Client: Which surface of the target does this minibinder cover? The target is a bacterial four helix bundle protein, and the binder has 78 residues.

Target sequence: MDHKTLTTWTTAMELTRSIYSITQTFPKQEQYGITRQARRAAVYVPSNIAEGCARKSDKELSHFIHIALGSLAELETLILISYDLGYIEQTTPTELKITRLRKLLLGLRK

Starting binder: FMDTDKTREAAKSMNAKQWAKLFDEVMREFHKAEAKVAAGGATEDDQQNVENLLLLLLDFVVLFMGQKAKEDAEAANN

Consultant: Its second and third helices cover a mostly helical face, running from a basic patch at target Arg36, Arg39 and Arg40 to a largely nonpolar stretch around Val43, Ala50 and Trp9. All structures and outcomes here are computed, and none is measured.

Client: The first round is Phe23→Tyr in helix 2, where the phenylalanine rests against target Ser47 and Glu51. What happens?

Consultant: It is predicted to be helpful and becomes the current lead. Tyr23 keeps only the Glu51 contact. Binder Leu55 gains target Tyr20, while binder Met27 and His31 lose their interactions with target Tyr44. A hydroxyl may suit the polar neighbor, though the cause is unclear.

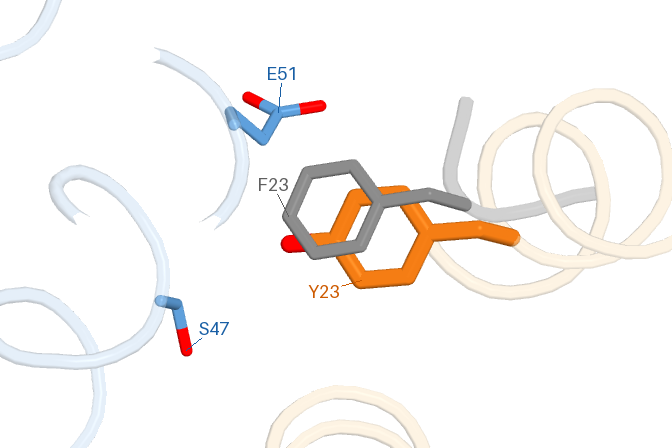
Phe23→Tyr beside target Ser47 and Glu51, with the old side chain gray, the new one orange and target residues blue. The close-ups each come from a single predicted structure, whose polar contacts are dashed; a bond that most other predictions lack is treated as absent in the text.

Client: What about Val62→Ser in helix 3? The valine touches target Trp9.

Consultant: It is predicted to be harmless, with no gain, so the lead stays. Serine still touches Trp9, suggesting that this contact needs little nonpolar bulk.

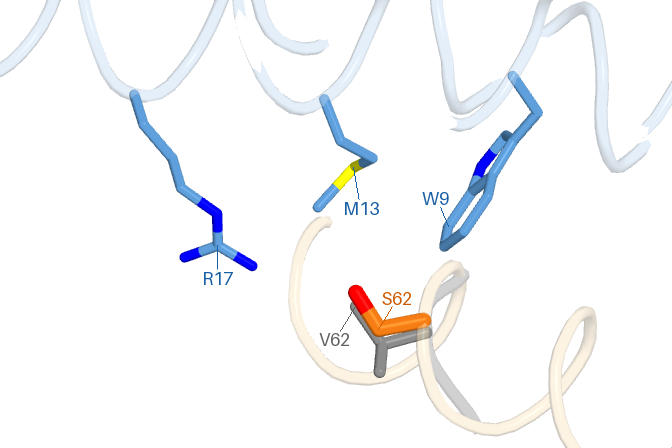
Val62→Ser with target Trp9, Met13 and Arg17.

Client: And Asp24→Arg? This helix 2 aspartate sits near target Glu51, another negative charge.

Consultant: Predicted affinity is lower. Although reversing the charge looks attractive, arginine finds no lasting partner on the target. The contacts do not explain the loss.

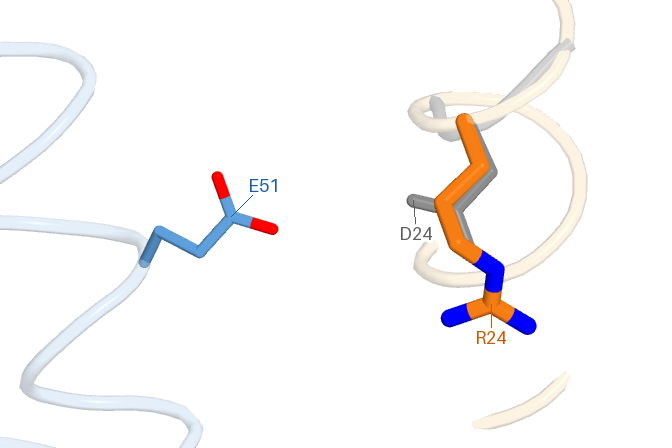
Asp24→Arg with target Glu51.

Client: Next come Gln47→Tyr, Leu54→Met and Ala69→Pro in helix 3. Gln47 touches target Tyr32 and hydrogen-bonds to Arg36, Leu54 lies against target Arg39, Arg40 and Val43, and Ala69 grazes target Met1.

Consultant: The combination comes out far behind in the prediction, with no reliable placement on the target. Proline may disrupt the helix, but the mutations cannot be judged separately.

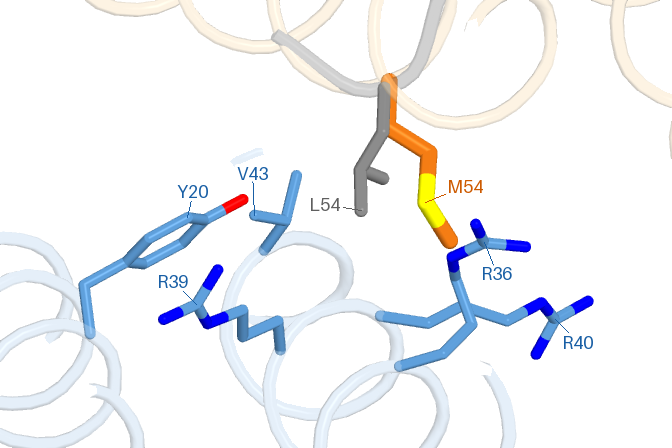
Leu54→Met, overlaid on the earlier pose, with target Arg39, Arg40 and Val43.

Client: How does Glu44→Gln fare? That helix 3 glutamate hydrogen-bonds to target Tyr32.

Consultant: It is predicted to impair binding. Glutamine keeps the hydrogen bond, and binder Met27 regains target Tyr44, so the contacts offer no clear reason. Perhaps the negative charge matters near the target's arginines.

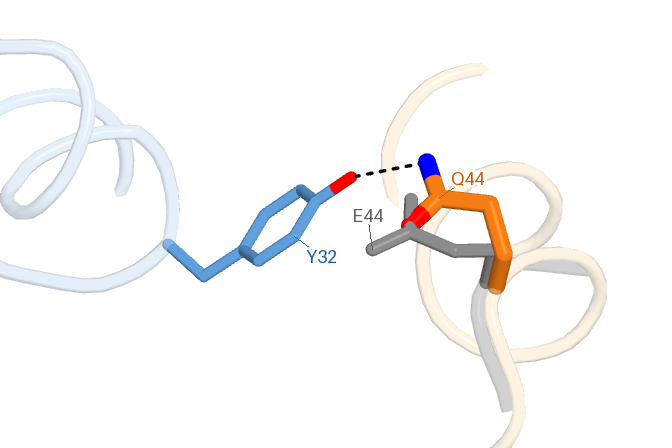
Glu44→Gln with target Tyr32.

Client: What of binder Glu51→Asp, where helix 3 forms a salt bridge with target Arg36?

Consultant: Predicted affinity is higher, and Asp51 joins Tyr23 in the current lead. The salt bridge remains. The shorter side chain may hold the same charge in place while giving up less flexibility.

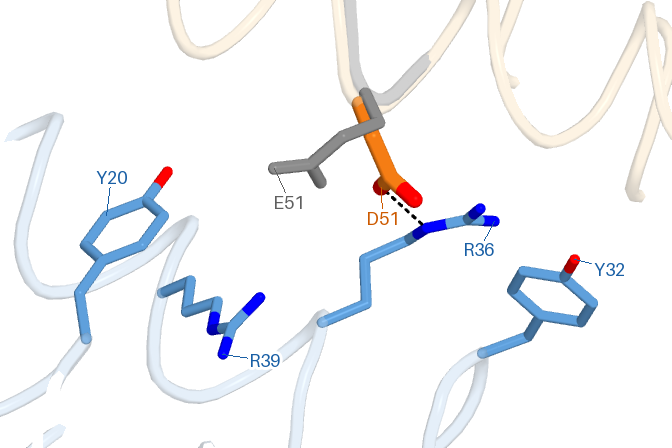
Binder Glu51→Asp with target Tyr20, Tyr32, Arg36 and Arg39.

Client: And Gln47→Leu? The glutamine leans on target Tyr32 and hydrogen-bonds to Arg36, including through the backbone.

Consultant: This is predicted to be very harmful. Leucine keeps the Tyr32 contact but loses the hydrogen bonds. Binder Glu34 also stops packing against target Arg40, and binder Asp24 is no longer near target Glu51. The amide probably helps seat the binder.

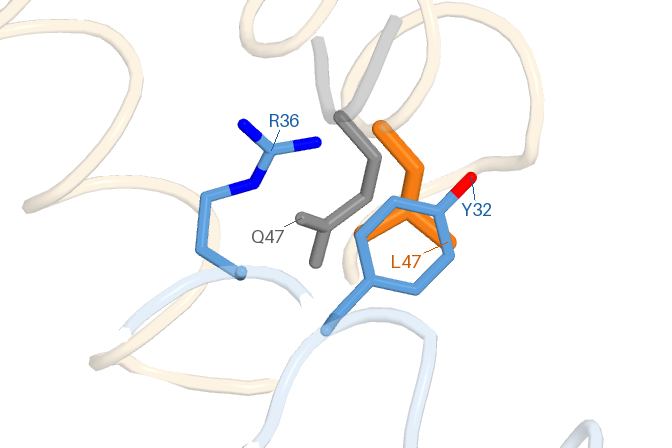
Gln47→Leu with target Tyr32 and Arg36.

Client: Consider His31→Trp, Val37→Trp and Asp51→Gln. In helix 2, His31 brushes target Arg40 and Tyr44, and Val37 brushes target Arg36, the salt bridge partner of binder Asp51.

Consultant: Predicted affinity is far lower, and no convincing complex emerges. The bulky rings could crowd the interface, or the lost charge could be responsible.

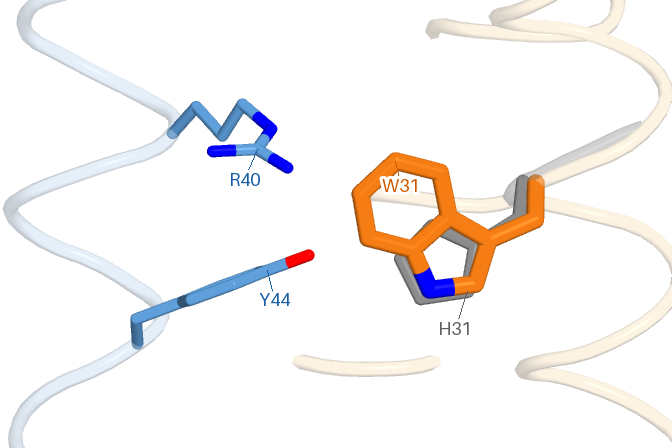
His31→Trp, overlaid on the earlier pose, with target Arg40 and Tyr44.

Client: What does Val62→Ser do in the current lead, where valine touches both target Trp9 and Met13?

Consultant: It comes out about level in the prediction and is not kept. Serine retains Trp9 alone, so the Met13 contact seems dispensable here.

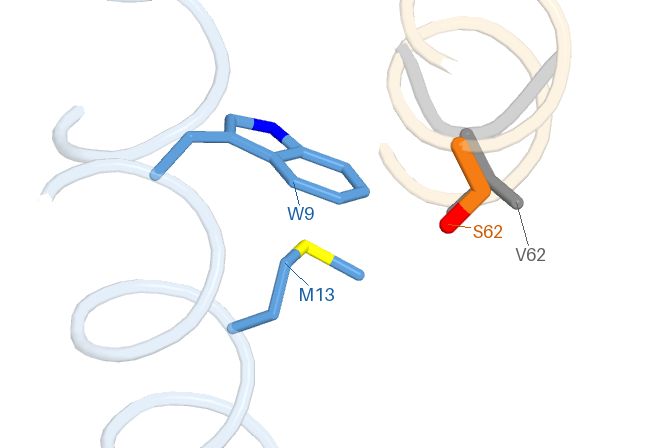
Val62→Ser with target Trp9 and Met13.

Client: And Val62→Glu, from those same contacts?

Consultant: Predicted affinity is essentially unchanged, so valine stays. Glutamate keeps both contacts and adds a salt bridge to target Arg17. The cost of taking water away from the charges may cancel their attraction.

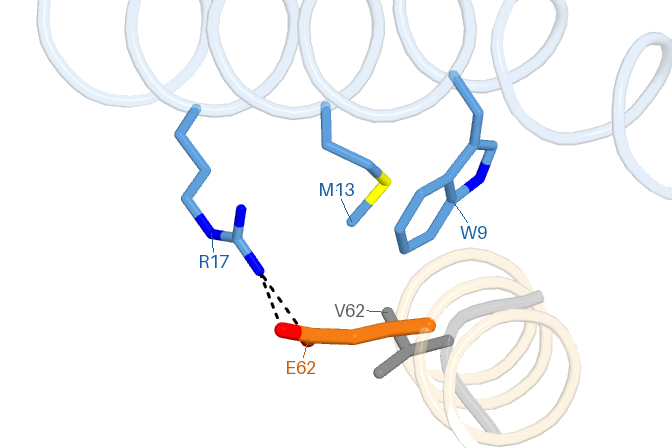
Val62→Glu with target Trp9, Met13 and Arg17.

Client: How about Leu54→Glu? The leucine sits against target Arg39, Arg40 and Val43.

Consultant: It is predicted to impair binding severely, leaving the binder's position uncertain. Despite the positive charges nearby, this spot probably needs a nonpolar group against the valine and the arginines' hydrocarbon stems.

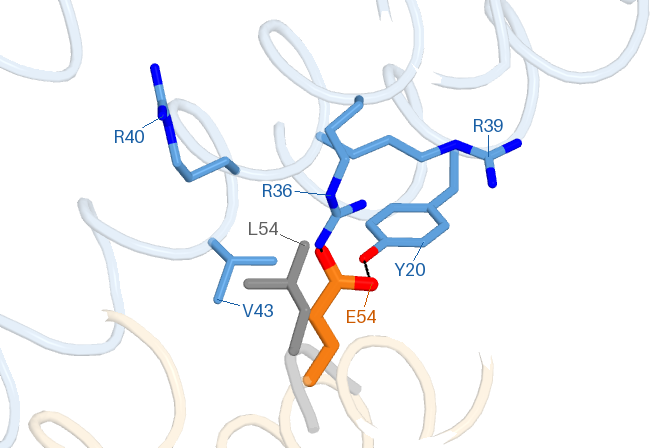
Leu54→Glu with target Tyr20, Arg36, Arg39, Arg40 and Val43.

Client: Another round combines Asp51→Asn, Val61→Met and Lys68→Val in helix 3. Asp51 pairs with target Arg36, Val61 nestles among target Trp9, Pro46, Ser47 and Ala50, and Lys68 touches target Met1.

Consultant: Together they are predicted to be very harmful, and the modelled arrangement is unreliable. Asparagine removes a charge and methionine may overfill a snug site, but neither effect is isolated.

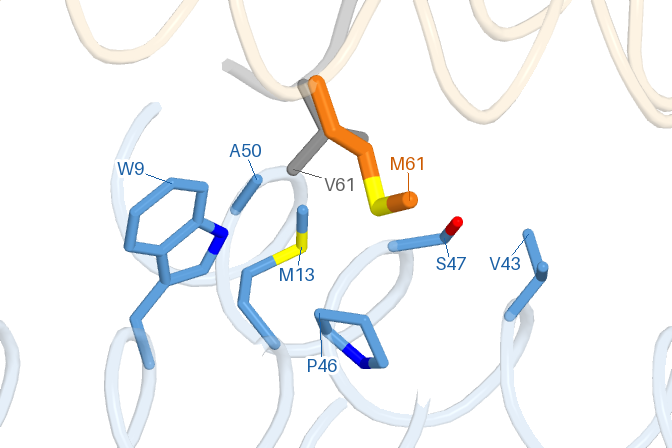
Val61→Met with target Trp9, Pro46, Ser47 and Ala50.

Client: What about Tyr23→Phe, Glu44→Arg and Phe64→Leu? Tyr23 touches target Glu51, Glu44 bonds to target Tyr32, and Phe64, in helix 3, covers target Ala50 and Ala54.

Consultant: This variant falls far behind in the prediction, without a trustworthy docking position. It undoes a favorable mutation, puts positive charge near the basic patch and shrinks the cover over the alanines. Any of these might contribute.

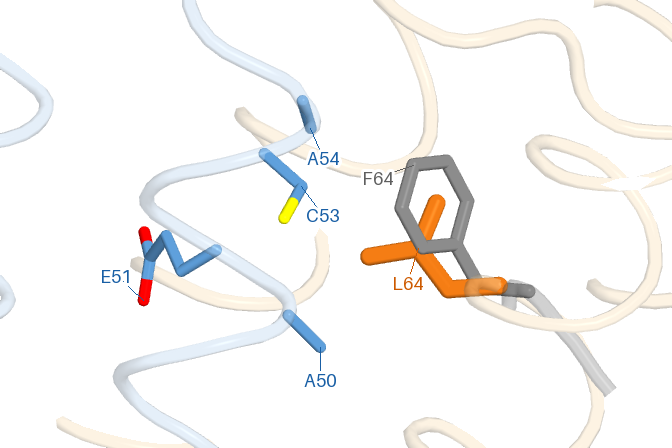
Phe64→Leu with target Ala50, Glu51, Cys53 and Ala54.

Client: And Trp19→Leu, Leu57→Val and Val62→Ser? Trp19 in helix 2 touches target Ala54, Leu57 in helix 3 now has no stable contact, and Val62 touches target Trp9 and Met13.

Consultant: The set is predicted to improve binding, and all three enter the current lead. Leu19 has no persistent target contact, Val57 skims target Val43 and Ser47, and Ser62 keeps target Trp9. Serine alone is neutral, so the gain probably involves position 19 or 57, but the contacts do not explain it.

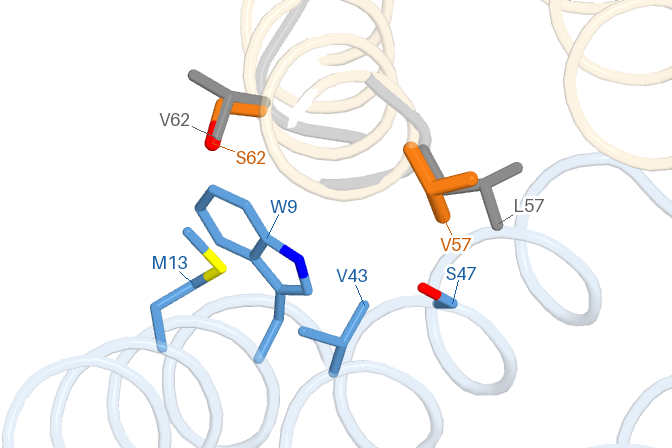
Val62→Ser and Leu57→Val with target Trp9, Met13, Val43 and Ser47.

Client: Take Val50→Tyr, Asp51→Gln and Asp72→Trp in helix 3. Val50 touches target Arg36, Asp51 pairs with it, and Asp72 hydrogen-bonds to the backbone of target Met1.

Consultant: Predicted affinity is much lower. Tyr50 still touches Arg36, but Gln51 only grazes it and target Gln31 and Arg39. Trp72 keeps the backbone bond and lies against target Met1 and Asp2. Elsewhere, binder Glu34 and Val37 gain contacts, while Tyr23 leaves target Glu51 and binder Gln47 loses its backbone bond. The missing salt bridge is a plausible cause, though not an isolated one.

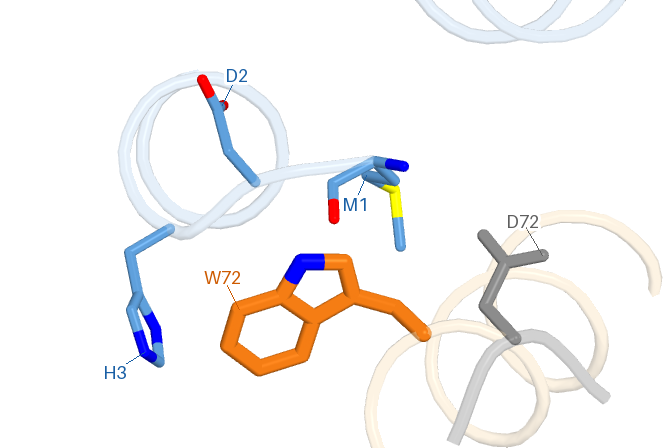
Asp72→Trp with target Met1, Asp2 and His3.

Client: What of Leu54→Ile, Ser62→Leu and Asp72→Trp? Leu54 contacts target Arg39, Arg40 and Val43, Ser62 meets target Trp9, and Asp72 bonds to target Met1.

Consultant: They are predicted to impair binding greatly, with no dependable fit to inspect. Isoleucine branches nearer the backbone and may suit leucine's site poorly, but the other mutations could also matter.

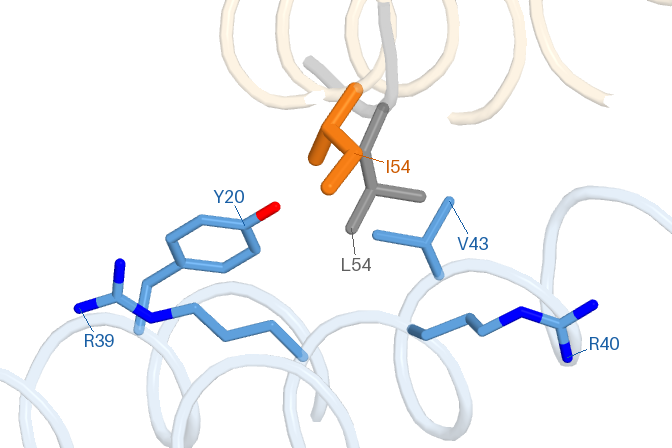
Leu54→Ile, overlaid on the earlier pose, with target Tyr20, Arg39, Arg40 and Val43.

Client: And Leu54→Gln alone, from the same leucine contacts?

Consultant: It comes out behind in the prediction. Glutamine keeps target Arg40 and Val43 and hydrogen-bonds to Tyr20, but loses Arg39. The new bond apparently cannot replace leucine's nonpolar packing.

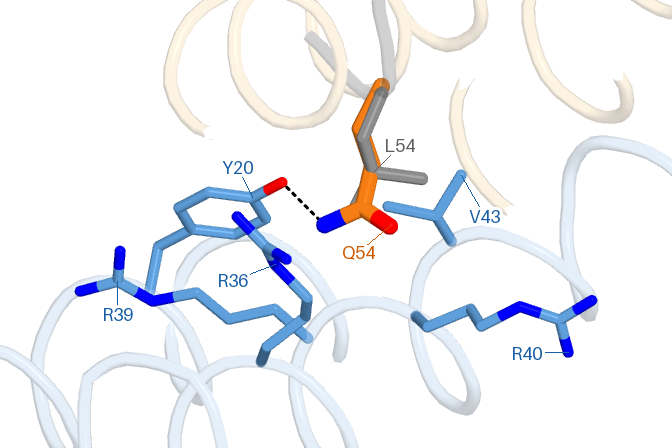
Leu54→Gln with target Tyr20, Arg39, Arg40 and Val43.

Client: How do Glu44→Phe, Ala69→Lys and Asp72→Asn fare? Glu44 bonds to target Tyr32, Ala69 grazes target Met1, and Asp72 bonds to that methionine's backbone.

Consultant: The trio is predicted to be very harmful. None of the new residues holds a contact, and binder Lys68 also loses target Met1. Both ends of the helix 3 interface seem to loosen, though no single mutation can be blamed.

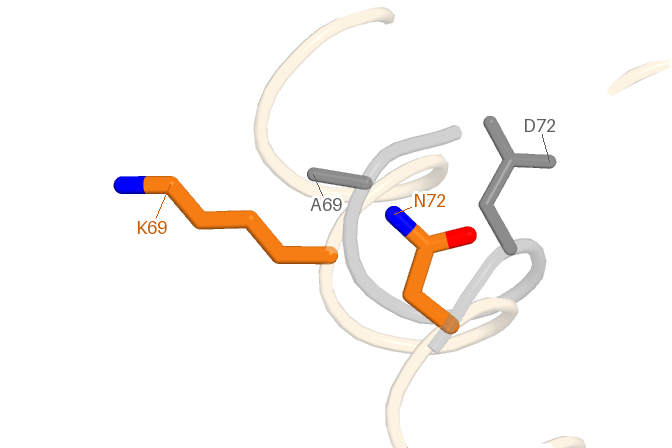
Asp72→Asn and Ala69→Lys, with the old binder overlaid on the new pose and no target residue close enough to draw.

Client: Which design ranks highest overall?

Consultant: The one carrying Trp19→Leu, Phe23→Tyr, Glu51→Asp, Leu57→Val and Val62→Ser. It comes out far ahead of the start in the prediction, with a confidently modelled interface.

Final binder: FMDTDKTREAAKSMNAKQLAKLYDEVMREFHKAEAKVAAGGATEDDQQNVDNLLLLVLDFVSLFMGQKAKEDAEAANN

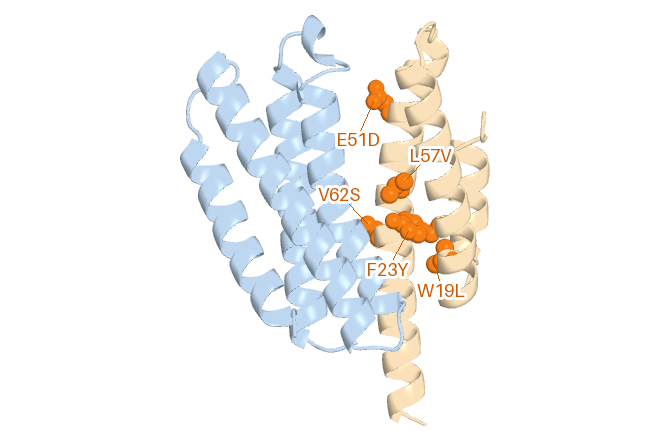
The whole final complex, with the target pale blue, the binder pale orange and side chains that differ from the start as orange spheres.

Client: So what does this target want from a binder?

Consultant: Around target Tyr32 and Arg36, the predictions favor polar binder residues: glutamate at 44, glutamine at 47 and the short acid aspartate at 51. Against target Val43 and the neighboring arginines they favor leucine at 54. In helix 2, they prefer tyrosine to phenylalanine at 23 and aspartate to arginine at 24.

Binder Leu58, Val61, Phe64 and Met65 cover the nonpolar stretch, Glu34 pairs with target Arg40, and binder Lys68 and Asp72 hold target Met1, although no round tests these individually. Binder Leu19 and Val57 are supported only in combination, and position 62 accepts valine, serine or glutamate.

The predictions argue against a polar residue at binder position 54, leucine at 47 and removing the charge at 44. Losing the acid at 51 also looks risky, though that evidence comes only from combined mutations.